# Fitting a helical minibinder to an ACT domain

An exposed beta sheet poses a chemical problem: a partner must cover its nonpolar side chains without stranding the polar groups among them. Here the sheet belongs to an ACT domain-containing protein from Candidatus Verstraetearchaeota, and the partner is a 73-residue, two-helix minibinder.

Target sequence: MRQLSIFLENRPGRLANLLKVLEENEIKVLAMGIAEAGNYGIVRIIIDKFEKAIEVLRNANMAVNQADVIIIDLDRLAEVAKLFGEMGINIDYAYTMNDNKVVLKVDNEINAINILNNKGIKFIV

Starting binder: SEEEALEAFARILRQFISFFKEMIRLLRNQNADPKTSEEQKAKNRRFIAELKEFIKETKAELRRVEEKLRKFQ

Modelled complex:
């Protein structure tokens, strides 16, 4: 699953402008996580029209990039977090998604997927 | 324990360094785009300079924490 990452100054109206650009282009936000330090932040989103979103946001003069993420059922998060910790996989960050799901960014996605498969834990990539 | 607290602090410091580096990558990616205005590129260079200073300060603290951790090995 591809996530968009957007650099954002921690200023009034910056998030609203991002959301306005997405809405005007009929792009739905399915999940959002915001992380900040000082005067800066990164908005992380899952959206329904990825290729359109990245082009639209770049044309709107926003600093964007993509990352690969794993989506699991939220009720499996505690089990997965324990399992990944035991197997030496770091969860770099997580945020919730609709339909009782959670988005995970891990430091070794190939190994994480293999572990989830071996344990029969459903995931989306 | 003091060791566990220092290990947790070191982990937090490494996460901040990684976060600041991700911000720098986003800004550099924008500056590599020929459509980005010279005004925006100049602004991004100032953001990158500040983020590099944050990384430098955070790395200095991490080294101090790591030095303290060595006494438990």
């Amino acid at each position: 699953m591809r996530q968009l990452s957007i650099f954002l100054e921690n200023r009034p109206g910056r998030l609203a402008n991002l959301l306005k650009v997405l809405e005007e282009n009929e792009i739905k936000v399915l999940a959002m996580g915001i992380a900040e330090a000082g005067n800066y932040g990164i908005v992380r989103i899952i959206i329904d029209k990825f290729e359109k979103a990245i082009e639209v946001l770049r044309n709107a003069n926003m600093a964007v990039n993509q990352a690969d993420v794993i989506i699991i059922d939220l009720d499996r998060l505690a089990e997965v977090a324990k399992l990944f910790g035991e197997m030496g996989i770091n969860i770099d960050y997580a945020y919730t998604m609709n339909d009782n799901k959670v988005v995970l960014k891990v430091d070794n996605e190939i190994n994480a997927i293999n572990i989830l498969n071996n344990k029969g834990i459903k995931f989306i990539v | 324990s003091e060791e566990e607290a220092l290990e947790a602090f070191a982990r937090i410091l490494r996460q901040f360094i990684s976060f600041f580096k991700e911000m720098i990558r986003l800004l550099r990616n924008q500056n590599a785009d020929p459509k980005t205005s010279e005004e925006q590129k100049a602004k991004n260079r100032r953001f990158i300079a500040e983020l590099k200073e944050f990384i430098k300060e955070t790395k200095a603290e991490l080294r101090r924490v790591e030095e303290k951790l060595r006494k438990f090995q």

All structures and binding outcomes come from computed models of the complex, not from measurements. Each trial mutates the reference, the best binder so far, beginning with the starting sequence.

## Trial 1: M23R+F47W

Binder M23 rests on target F7, Y40, G41 and I42, and binder F47 on target F7, E9 and Y40. How do arginine and tryptophan fare?

The modelled interface deteriorates, and no reliable pose emerges. Buried charge or extra bulk could be responsible.

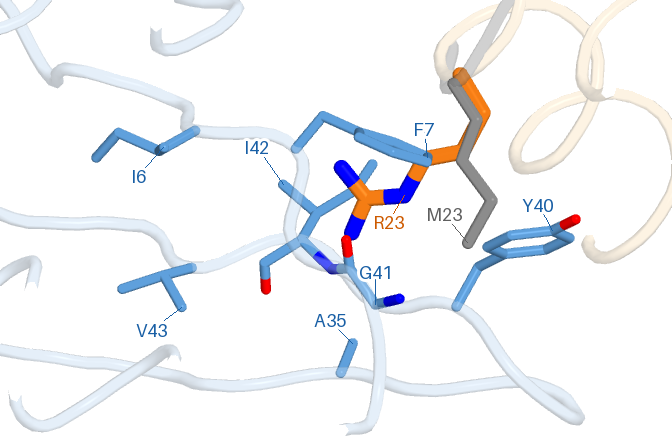
M23R overlaid on the reference pose near target F7, Y40 and I42, with the old side chain gray, the new orange and target residues blue. The close-ups each come from a single predicted structure, whose polar contacts are dashed; the text counts only contacts that most of the models share.

## Trial 2: E50F

Binder E50 lies against target Y40 and hydrogen-bonds to it. What does phenylalanine do here?

The variant is predicted to bind more weakly, with its placement uncertain. A ring probably cannot compensate for the hydrogen bond.

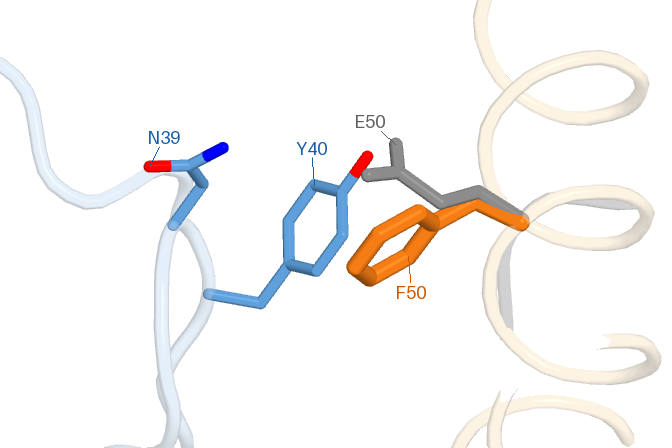
E50F overlaid on the reference pose, beside target N39 and Y40.

## Trial 3: L27F

Binder L27 touches target F7. What happens when it too becomes aromatic?

The design comes out behind in the prediction and lacks a dependable pose. The space may be too tight for a ring.

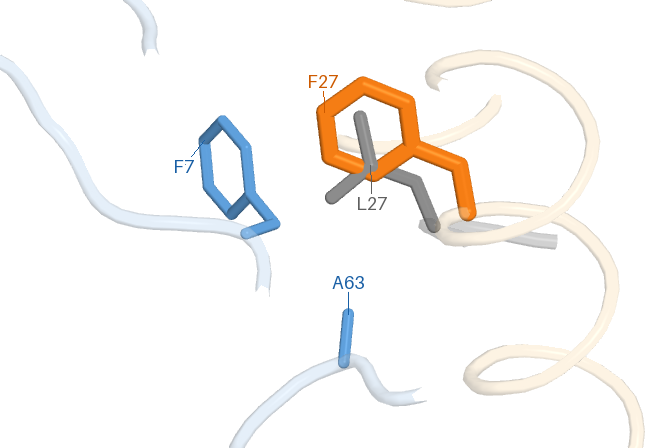
L27F beside target F7 and A63.

## Trial 4: F19Q+Q40S

Binder F19 covers target A35, E36, A37 and I42, while binder Q40 hydrogen-bonds to target N61. How do smaller polar residues compare?

Binding becomes less likely, by the model, which finds no convincing arrangement. Lost nonpolar cover or serine's short reach could explain it.

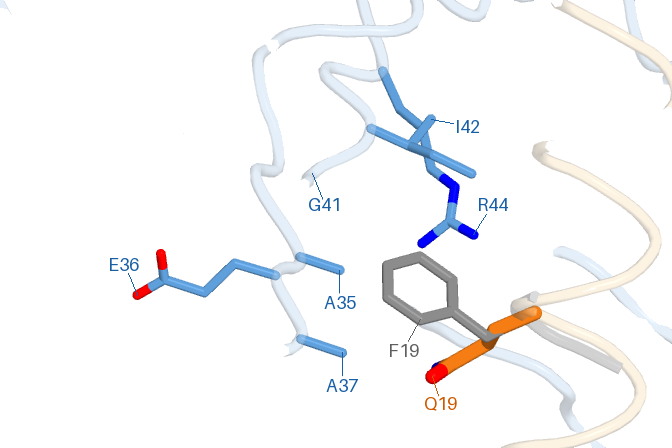
F19Q overlaid on the reference pose, near target A35, A37 and I42.

## Trial 5: F47I

Binder F47 meets target F7, E9 and Y40. What follows from trading its ring for a branched chain?

The modelled interface improves greatly, and this becomes the reference. I47 keeps target F7 and Y40 but leaves E9, suggesting that the ring fits awkwardly beside that carboxylate.

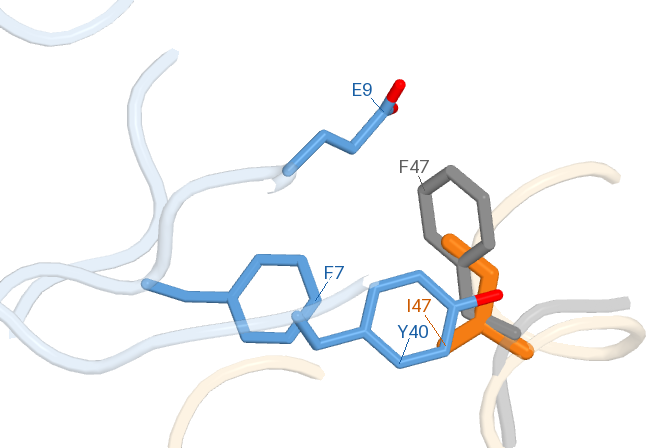
F47I with target F7, E9 and Y40.

## Trial 6: L27F+K35I

Binder L27 contacts target F7, and K35, in the binder's loop, grazes target N59. How does this hydrophobic pair perform?

A much weaker binder is expected, with no trustworthy pose. L27F is suspect after trial 3, though K35I may contribute.

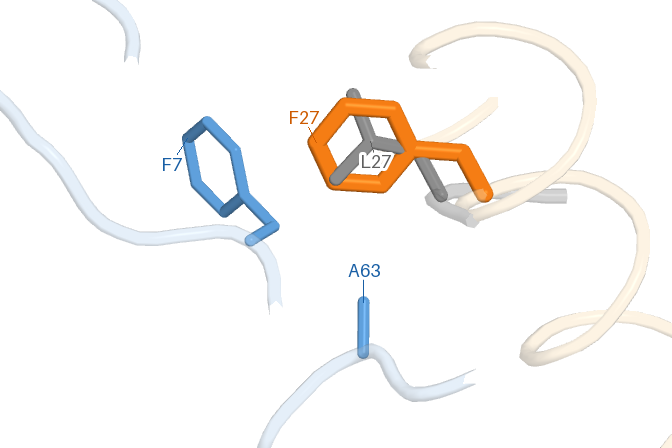
L27F near target F7 and A63.

## Trial 7: F19L+F54Y

Binder F19 lies over target A35, E36, A37 and I42, while binder F54 has no lasting contact. What if one shrinks and the other gains a hydroxyl?

The variant is predicted to bind more tightly and becomes the reference. L19 covers the same patch, while Y54 rests on target Y40 and hydrogen-bonds to target N39. That bond plausibly helps, but neither mutation is tested alone.

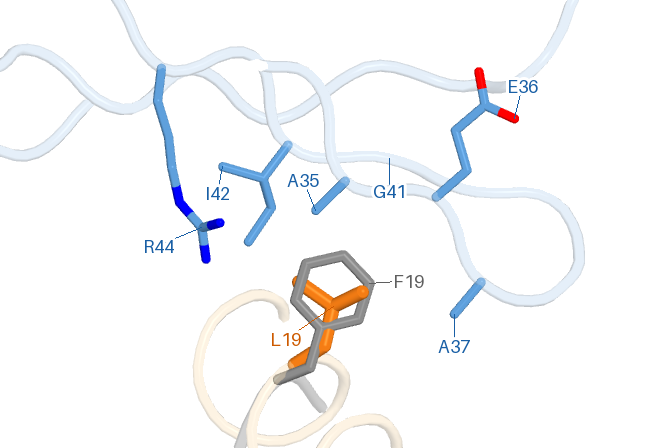
F19L over target A35, E36, A37 and I42.

## Trial 8: E22Q+L27I

Binder E22 touches target I42 and forms a salt bridge with target R44, while binder L27 meets target F7. What do two conservative swaps do?

The design comes out behind in the prediction. Q22 hydrogen-bonds to R44, I27 still meets F7, and binder N29 gains a hydrogen bond to target N65. Losing the charge pair and I42 contact may be the cost, though isoleucine's shape could also matter.

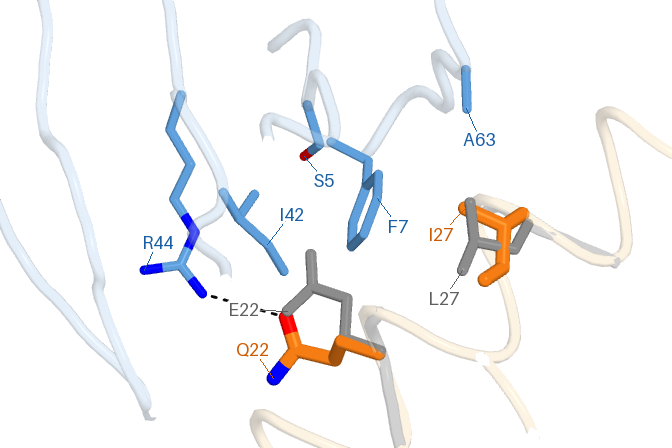
E22Q+L27I with target F7, I42 and R44.

## Trial 9: I47R

Binder I47 sits against target F7 and Y40. How does a long, charged residue compare?

Predicted binding is about the same, so I47 stays. R47 keeps both contacts and forms a salt bridge with target E9, but binder K43 loses its own bridge to E9. One ion pair seems simply to replace another.

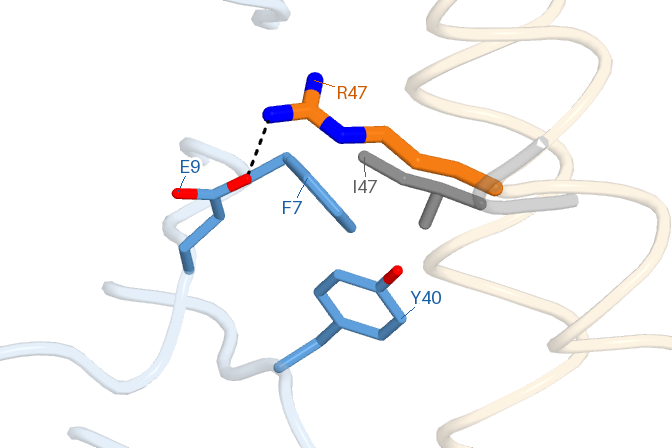
I47R with target F7, E9 and Y40.

## Trial 10: K41R

Binder K41 makes no consistent target contact. What does arginine change?

The modelled interface holds level, and the reference stands. R41 also finds no steady partner, which probably explains the tie.

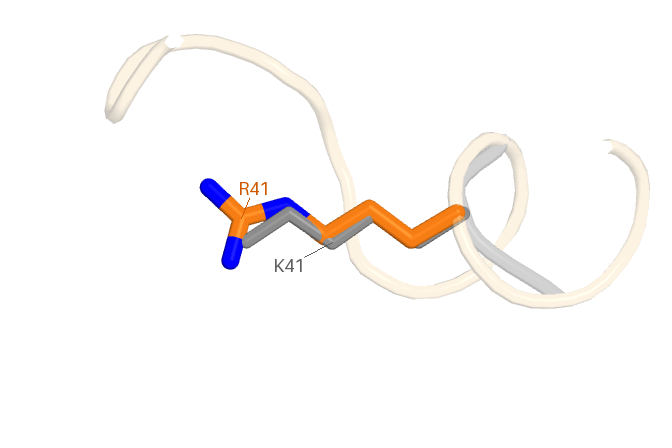
K41R, with no target residue close enough to draw.

## Trial 11: E22K+M23Y

Binder E22 pairs with target R44, and binder M23 nestles among target F7, Y40, G41 and I42. What comes of reversing a charge and adding a ring?

The modelled interface deteriorates sharply, leaving no reliable pose. Repulsion from R44 and crowding by tyrosine are both plausible.

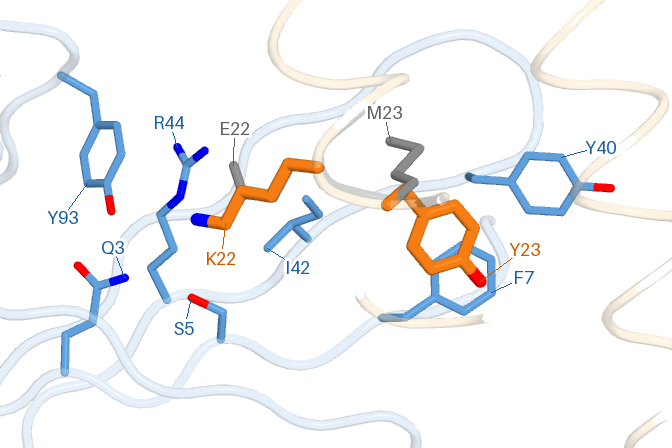
E22K+M23Y overlaid on the reference pose, near target F7, I42 and R44.

## Trial 12: I12Q+F16K

Binder I12 has no regular target partner, and binder F16 only brushes target E36 and A37. What happens when both turn polar?

A much stronger binder is expected, and it becomes the reference. Q12 remains unengaged and K16 just skims A37, so direct contacts do not explain the gain. Less exposed hydrophobic surface, or longer-range attraction to E36, might contribute.

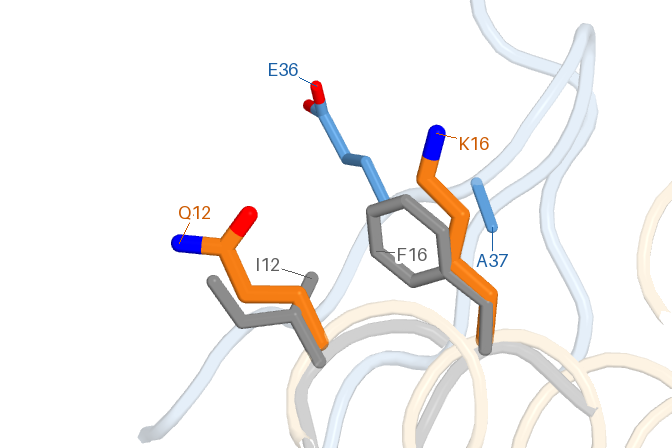
I12Q+F16K with target E36 and A37.

## Trial 13: M23W+L26H

Binder M23 and L26 share target F7 and I42, and L26 also reaches target S5, A63, V64 and N65. How do two rings fare here?

The variant is far less likely to bind, by the model, and has no settled placement. Rigid rings may fit poorly where aliphatic chains lie close against the sheet.

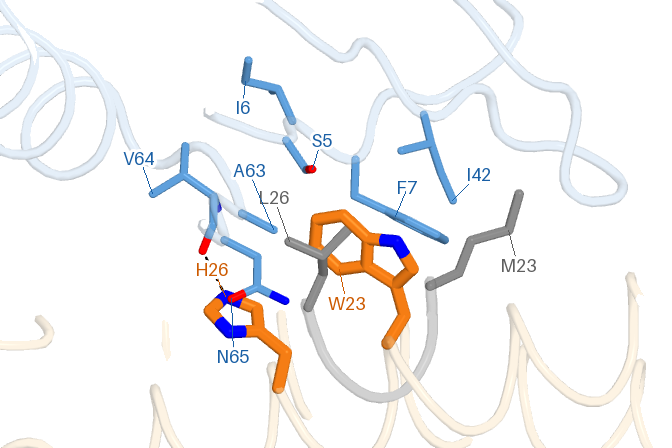
M23W+L26H with target S5, F7, I42 and A63.

## Trial 14: E22K+Q40D

Binder E22 bridges to target R44, and binder Q40 hydrogen-bonds to target N61. What if the charge changes at both?

Predicted binding is much weaker, with no dependable pose. Lysine probably repels R44, and aspartate may fall short of N61, but their effects cannot be separated.

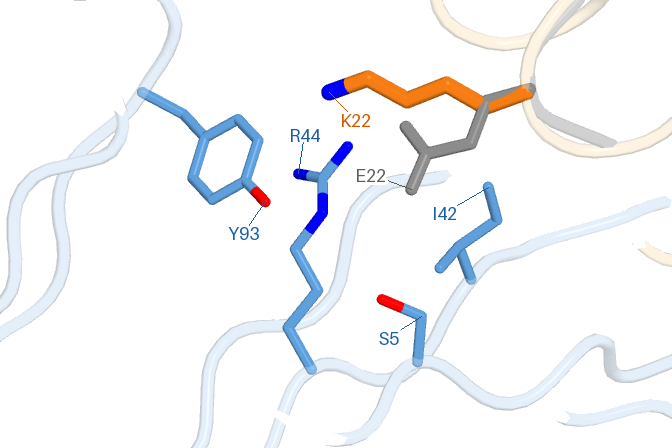
E22K overlaid on the reference pose, near target I42 and R44.

## Trial 15: M23R+L26I

Binder M23 and L26 both press against target F7 and I42. How do arginine and isoleucine serve instead?

This pair comes out far behind in the prediction, its geometry unresolved. Charge on a nonpolar patch is a likely cause, as in trial 1, although altered branching may add to it.

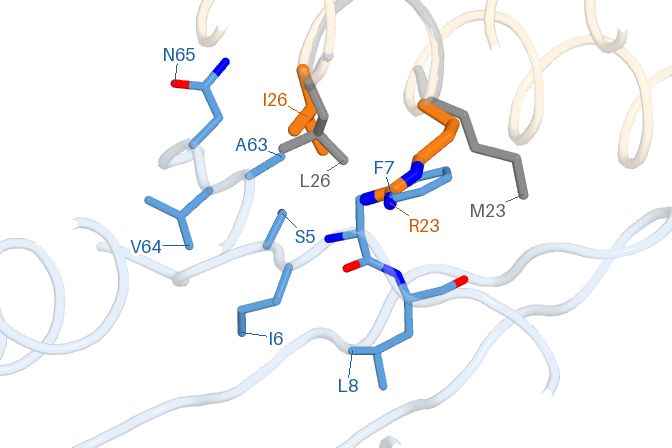
M23R+L26I overlaid on the reference pose, near target S5, F7 and A63.

## Trial 16: L19W+M23D

Binder L19 covers target A35, E36, A37 and I42, next to the patch under binder M23. What do a large ring and a short acid bring?

The model expects a far weaker binder and cannot place it reliably. Stripping water from aspartate is costly, and tryptophan may be too large, so either could be responsible.

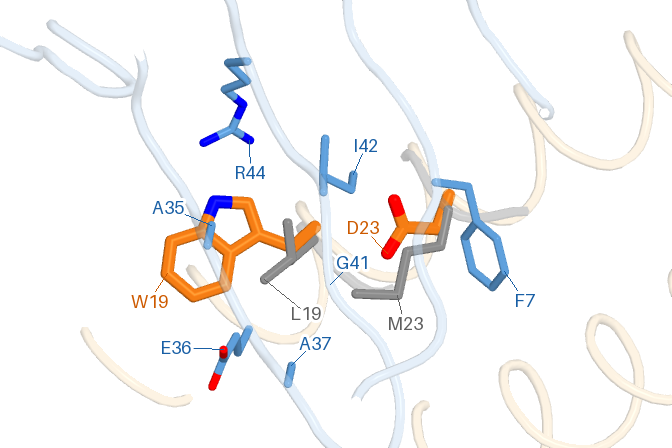
L19W+M23D overlaid on the reference pose, near target F7, A37 and I42.

## Trial 17: R25D+N29S

Binder R25 has no persistent contact, and binder N29 now only grazes target R58, V64 and N65. What follows from reversing one's charge and shortening the other?

Predicted binding hardly moves, and the reference is kept. Neither new residue steadily engages the target, suggesting that both positions are peripheral.

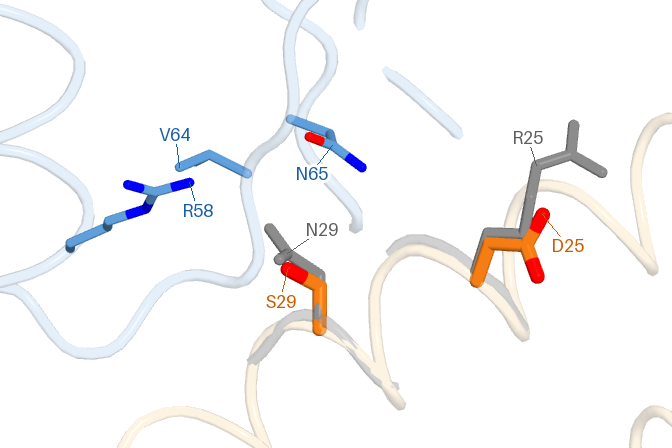
R25D+N29S with target R58, V64 and N65.

## What this target wants

The best design is that of trial 12, carrying I12Q+F16K+F19L+F47I+F54Y. Its interface is modelled with confidence, and it is predicted to bind far more tightly than the start.

Final binder: SEEEALEAFARQLRQKISLFKEMIRLLRNQNADPKTSEEQKAKNRRIIAELKEYIKETKAELRRVEEKLRKFQ

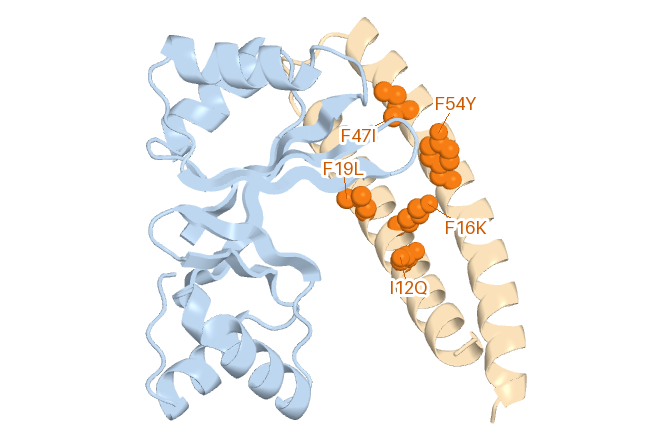
The final complex, with the target pale blue, the binder pale orange and the mutated side chains as orange spheres.

The predictions favor a nonpolar stripe on the binder's first helix. L19 and F20 cover the area around target A37, while binder M23, L26 and L27 spread over the patch around target F7 and I42. On the second helix, I47 and L51 meet target Y40. Arginine serves about as well at binder position 47, and phenylalanine much less well.

Around this core, the models favor matched polar partners: binder E22 for target R44, binder K43 for target E9, binder Q30 and Q40 for target N61, and binder E50 and Y54 for target N39 and Y40. The polar pair Q12 and K16 is preferred at the binder's edge, while its positions 25, 29 and 41 tolerate the changes tried.

The predictions argue directly against phenylalanine at binder positions 27 and 50. From paired mutations only, they also discourage charge or rings at 23, replacing L26, glutamine or tryptophan at 19, shortening Q40, and giving up the negative charge at 22.